Side-chain requirements for a minibinder against a DUF1805 domain-containing protein

The site on this DUF1805 domain-containing protein poses a problem of mixed chemistry. Its strands present aromatic and aliphatic side chains, while the adjoining loops and helix mingle nonpolar groups with amides and charges. A binder must cover the greasy surface while compensating any polar groups that it deprives of water.

Target sequence: MMQIDSIEIGGKVYQFFKSDLGNAPLLFIKGSKGYAMCGYLNMETSNKVGDIAVRVMGVKTLDDMLSAKVVEASQEAQKVGINPGDVLRNVIDKL

Starting minibinder, 85 residues: MLKKKSEIPPENSFIVRVIFRDGGRVKRDAIQFDESDPQDLAHAMLELLVRQSKFGGTISVAEMKGKSEAVKELARAVVRFFNLN

Here is the predicted structure of the unmutated complex.
């Protein structure tokens, strides 16, 4: 099953994507400056191209993602103040 | 990271051919991945996002070659998602 939603957080609009893929779903949140991605993806591509990107793990729903701790942040994400251990909801305005 | 072409068993090869459009600018591109590997599939979708971001404008599917209709449906949905703003 696939889900595409627009969500508003703190006056900003984000796009959310969820799709079944294997044992865990593919999850994305796309903002105006960067994106959050699930554990299927590694940070290597995002760092190579200089994206503001964060990775969260162990998540199945939008609320899971927003409540999850960032396990990896790209170099550009760290430059804007996002670090591993941050709760995504608290730093999503930087995406 | 995407698997190299040589790492993809031929029976699992999935190819998405896309067209990027930004005003009068047009670019054709393709991504190949292992349709049986969820991580490779997910990286392929991220790669399309990255390429659209660099080119600008919109992305559309020109052609897909692979066995799984579910993967074709996923690729179409992801392409629609990338065009949302």
């Amino acid at each position: 099953m696939m889900q595409i939603d627009s969500i508003e957080i703190g006056g900003k609009v984000y796009q959310f994507f969820k799709s079944d893929l294997g044992n865990a779903p593919l999850l994305f949140i796309k903002g105006s400056k960067g994106y959050a991605m699930c554990g299927y993806l590694n940070m290597e591509t995002s760092n190579k191209v200089g994206d503001i990107a964060v990775r969260v793990m162990g998540v199945k729903t939008l609320d899971d993602m927003l409540s999850a701790k960032v396990v990896e942040a790209s170099q550009e994400a760290q430059k804007v103040g996002i670090n591993p251990g941050d709760v995504l909801r608290n730093v999503i305005d930087k995406l | 990271m995407l698997k190299k072409k040589s790492e993809i068993p031929p029976e699992n090869s999935f190819i998405v051919r896309v067209i990027f459009r930004d005003g009068g600018r047009v670019k054709r591109d393709a991504i190949q991945f292992d349709e049986s590997d969820p991580q490779d599939l997910a990286h392929a979708m991220l790669e399309l996002l990255v390429r659209q971001s660099k080119f600008g404008g919109t992305i559309s599917v020109a052609e897909m070659k692979g066995k799984s209709e579910a993967v074709k449906e996923l690729a179409r949905a992801v392409v629609r998602f990338f065009n949302l703003n």

The binder's first helix lies against target residues including Leu21, Tyr35, Tyr40 and Leu41, and its second meets the strands around target Phe17. Each round compares one replacement with the running best, initially the starting design. All structures and binding effects here are computational estimates that only experiments could confirm.

1. A42L, in the first helix, is predicted to be very harmful. Binder Ala42 rests against target Tyr40 and Leu41, whereas the leucine variant cannot be placed reliably. The space that accepts a methyl group is probably too shallow for leucine.

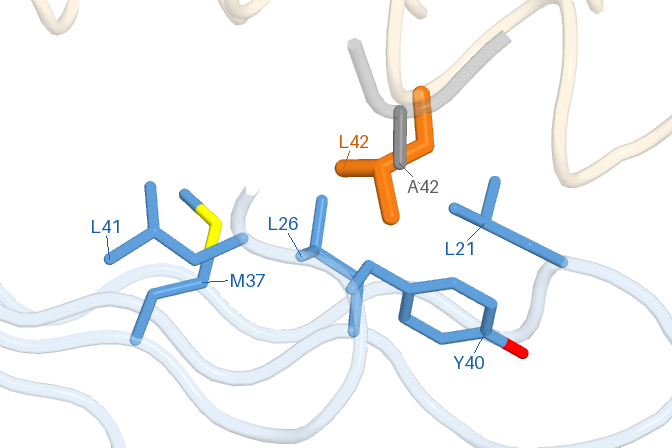
A42L beside target Leu21, Leu26, Met37, Tyr40 and Leu41, with the old side chain gray, the new one orange and target residues blue. In every panel, a dashed line is a polar contact in that particular model; the discussion ignores those that don't recur across predictions.

2. With A77L, in the second helix, predicted binding is reduced. The alanine touches target Met2, and no dependable arrangement emerges with leucine. Although leucine suits methionine chemically, its bulk may keep the helix from approaching closely.

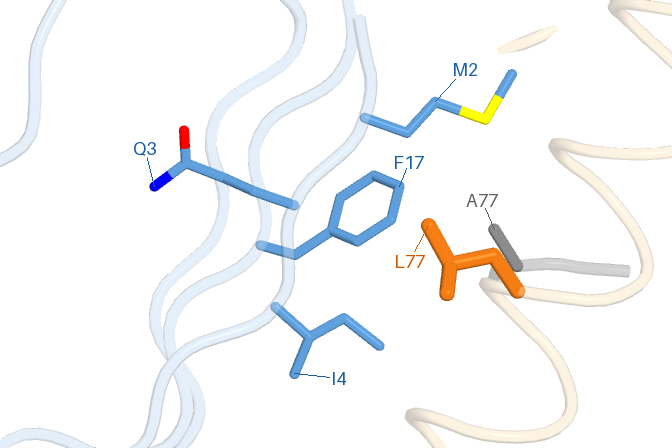
A77L with target Met2, Gln3, Ile4 and Phe17.

3. Computed binding goes down sharply with A42I. Alanine's fit against target Tyr40 and Leu41 gives way to an uncertain placement of the binder. Since leucine and isoleucine branch differently yet fare alike, size is the likelier obstacle.

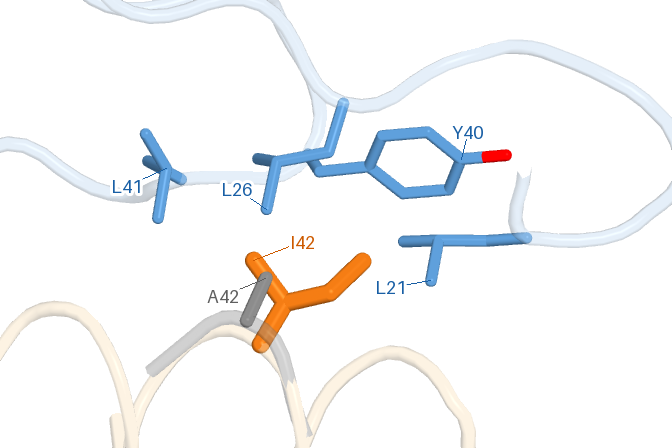
A42I with target Leu21, Leu26, Tyr40 and Leu41.

4. Predicted affinity is much lower after H43V. This first-helix histidine lies against target Leu41 and hydrogen-bonds to target Asn42, including its backbone. The variant's contacts are unresolved, but a valine side chain cannot form such bonds, which may contribute to the loss.

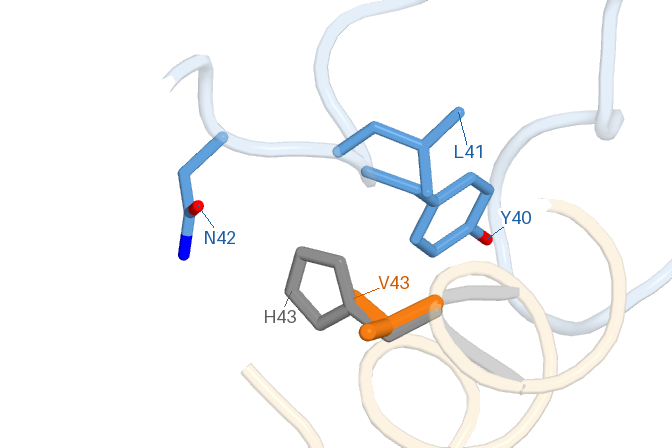
H43V, laid onto the earlier design's pose, with target Tyr40, Leu41 and Asn42.

5. P38Y greatly reduces predicted binding. Binder Pro38, in the first helix, nestles against target Leu21 and Tyr40, and the tyrosine variant has no well-defined position. A large phenol presumably cannot reproduce the fit of proline's compact, rigid ring.

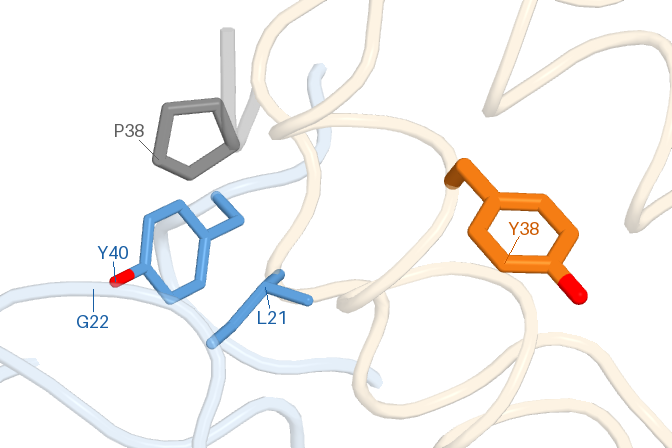
P38Y, superimposed on the earlier design's pose, with target Leu21, Gly22 and Tyr40.

6. N85Q, at the binder's C-terminus, is predicted to be harmless. Asparagine grazes target Gln15, and glutamine instead brushes target Lys30, while binder Leu46 loses contact with target Phe28. The longer amide seems to exchange one marginal contact for another and is not retained.

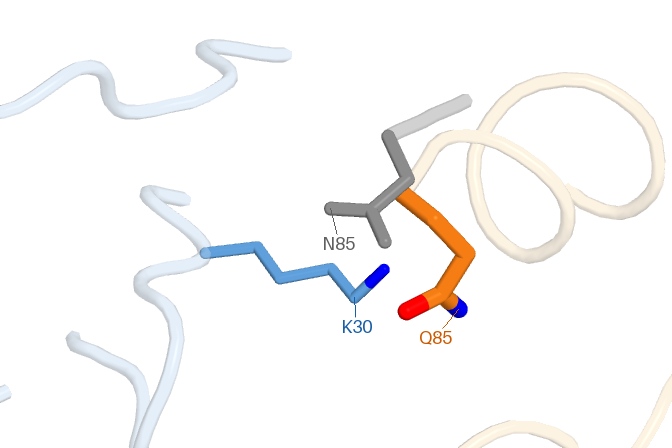
N85Q with target Lys30.

7. Computed binding goes down with H43W. Histidine's contacts with target Leu41 and Asn42 have no trustworthy counterpart in the variant. The penalty is milder than with valine, perhaps because tryptophan preserves a flat ring and a hydrogen-bond donor.

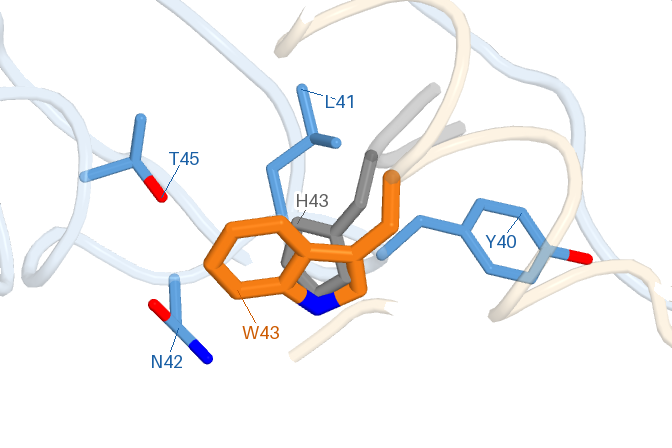
H43W with target Tyr40, Leu41, Asn42 and Thr45.

8. N85L is predicted to be harmful. The terminal asparagine only skims target Gln15, and the leucine variant's placement is uncertain, so contacts offer little explanation. Given that glutamine is tolerated, this end of the binder may prefer a polar group.

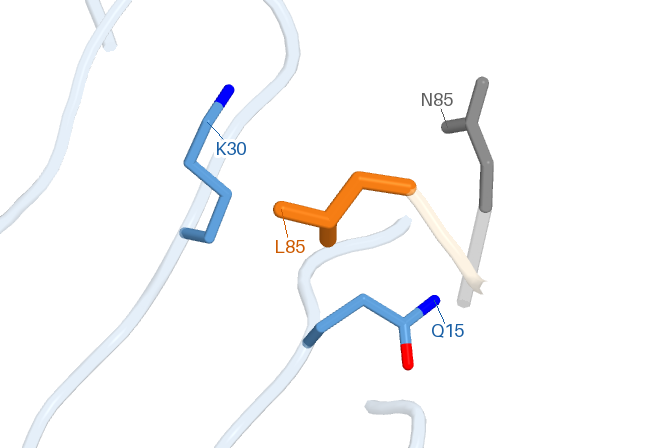
N85L with target Gln15 and Lys30.

9. For F81V, in the second helix, predicted affinity is lower. Binder Phe81 sits among target Ile4, Gln15, Phe16, Phe17, Phe28 and Lys30, but valine yields no reliable complex. It probably lacks the reach and aromatic surface to fill this patch.

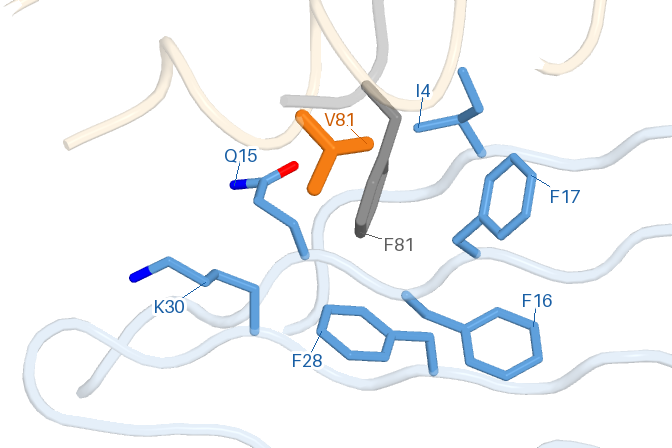
F81V with target Ile4, Gln15, Phe16, Phe17, Phe28 and Lys30.

10. Predicted binding is severely reduced by E73P. The glutamate makes only glancing contact with target Met2, yet the variant has no settled binding mode. Proline lacks the backbone amide hydrogen and may distort the second helix.

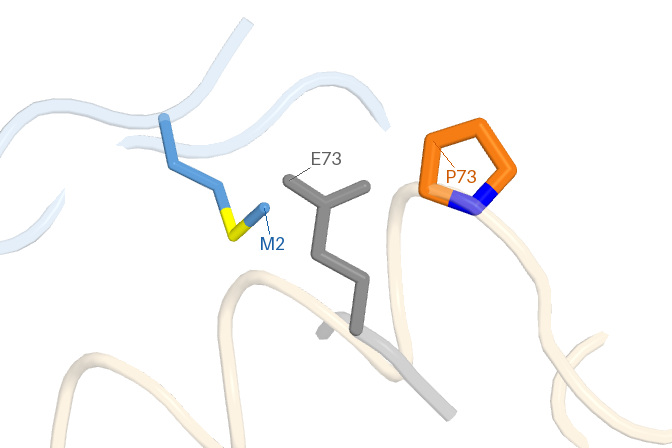
E73P, overlaid on the earlier design's pose, with target Met2.

11. K54W, in the first helix, leaves predicted binding essentially unchanged. Tryptophan, like lysine, leans on target Val49. Binder Met45 gains contact with target Leu26, and binder Ser53 a hydrogen bond to target Asp51, while binder Met1, Leu46 and Ala77 part from target Glu44, Phe28 and Met2, respectively. These shifts may cancel, and the running best keeps lysine.

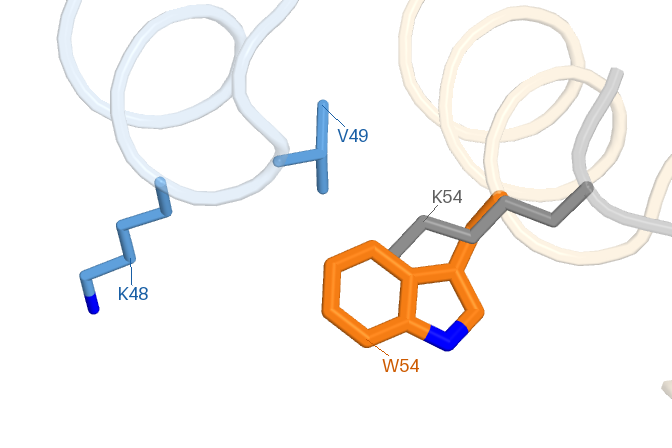
K54W with target Lys48 and Val49.

12. K54M lowers predicted affinity. Whether methionine preserves lysine's contact with target Val49 is unclear, because the complex is poorly defined. With tryptophan tolerated, loss of charge alone cannot account for the result, which the contacts leave unexplained.

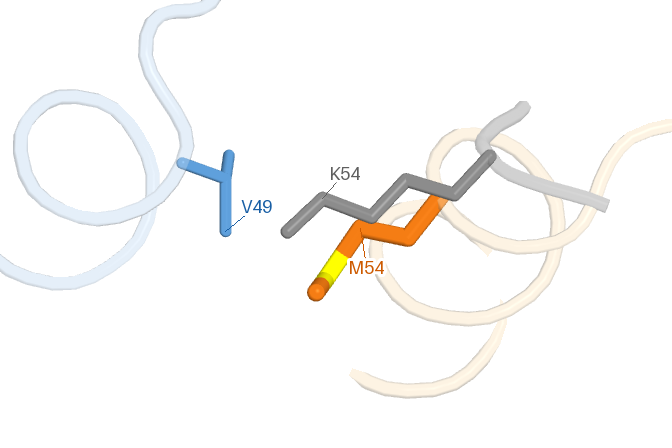
K54M with target Val49.

13. L74E, in the second helix, is predicted to be harmful. Leucine covers target Met2 and Phe17, whereas the glutamate variant finds no convincing position. Removing water from a carboxylate beside these nonpolar groups is probably costly.

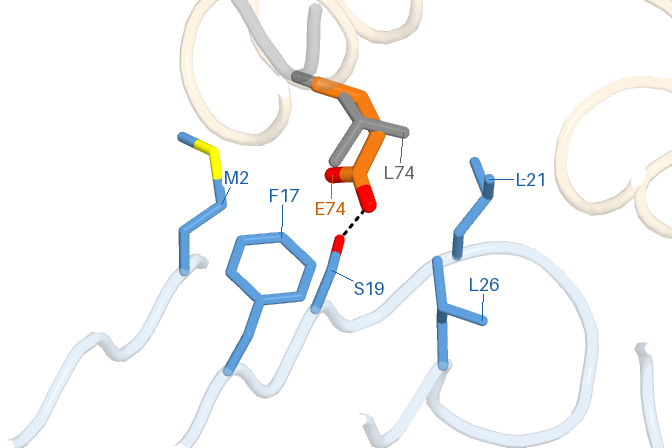
L74E with target Met2, Phe17, Ser19, Leu21 and Leu26.

14. Computed binding goes up markedly with L41I, in the binder's first helix. Both isomers contact target Leu21, but binder Met45 now reaches target Leu26, and binder Ala77 meets target Phe17. Branching nearer the backbone may let both helices seat more favorably. This variant becomes the running best.

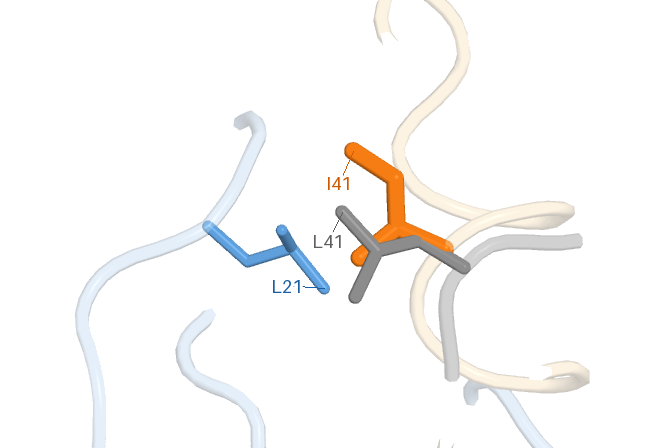
L41I with target Leu21.

15. H43I strongly reduces predicted binding. In the running best, binder His43 touches target Leu41 without its earlier hydrogen bonds, and the isoleucine variant cannot be positioned with confidence. Lost hydrogen bonds are therefore an incomplete explanation. Isoleucine and valine both branch at the beta carbon, a shape that may fit here less well than a ring.

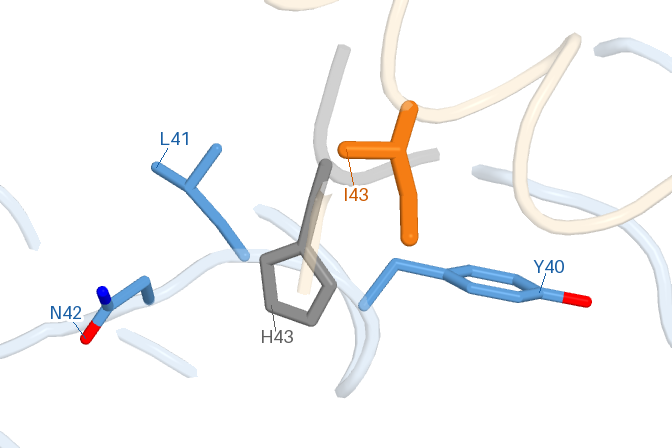
H43I with target Tyr40, Leu41 and Asn42.

16. With V78F, in the second helix, predicted affinity is about the same. Phenylalanine keeps valine's contact with target Phe17 and adds target Phe28. Binder Ala42 regains target Leu41, binder His43 again hydrogen-bonds to the backbone of target Asn42, and binder Leu74 shifts from target Phe17 to Ser19. That shift may offset the gains, and the replacement is not carried forward.

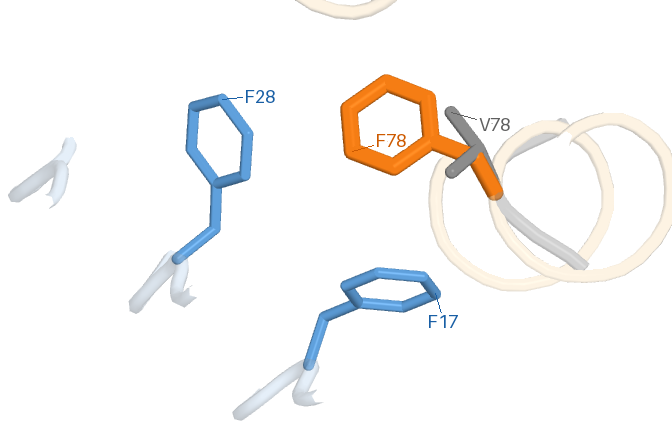
V78F with target Phe17 and Phe28.

17. Predicted binding is greatly improved by S53R, in the first helix. Serine scarcely reaches target Asp51, whereas arginine forms a salt bridge with it, lies along target Tyr35 and hydrogen-bonds to the backbone of target Lys33. Binder Leu46 also moves from target Leu41 to Asn42. Arginine's length and positive charge plausibly suit this polar edge, and the replacement is kept.

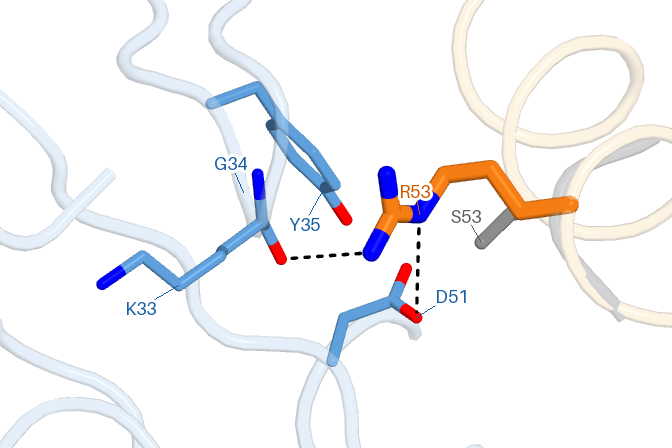
S53R with target Lys33, Gly34, Tyr35 and Asp51.

The best design overall is L41I+S53R, with a confidently modelled interface and much higher predicted affinity than the start.

Final sequence: MLKKKSEIPPENSFIVRVIFRDGGRVKRDAIQFDESDPQDIAHAMLELLVRQRKFGGTISVAEMKGKSEAVKELARAVVRFFNLN

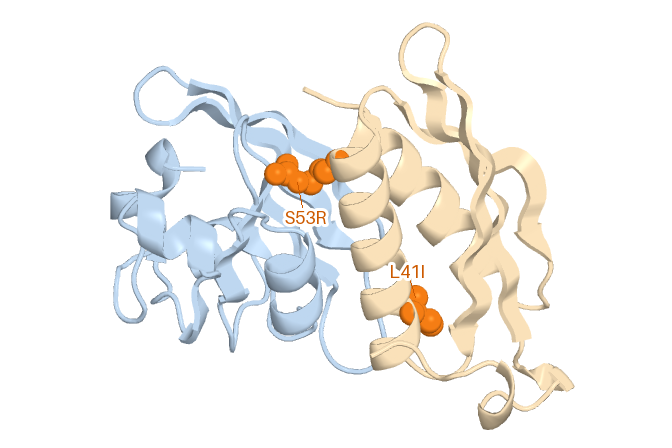
The whole final complex, with the target pale blue, the binder pale orange and the side chains of L41I+S53R as orange spheres.

The predictions favor a closely fitted nonpolar center with polar contacts around it. On the binder's first helix, this means compact Pro38 and Ala42 against target Tyr40, Ile41 against target Leu21, and His43 beside target Asn42. Binder Arg53 supplies a long, cationic partner for target Asp51. Binder Gln39, Leu46, Leu49 and Val50 also line the interface, although no replacement tests them.

On the second helix, the predictions favor aromatic Phe81 in the patch around target Phe17 and Phe28, supported by nonpolar Leu74 and small Ala77, while position 78 accepts valine or phenylalanine. The binder's C-terminal backbone hydrogen-bonds to target Lys30 and Gln15, and an amide side chain is preferred to leucine at position 85.

Predicted binding suffers with added bulk at binder positions 38, 42 and 77, beta branching or tryptophan at 43, methionine at 54, proline at 73, a carboxylate at 74 and a small side chain at 81. Against this target, matching local shape and charge appears to matter more than adding hydrophobic surface.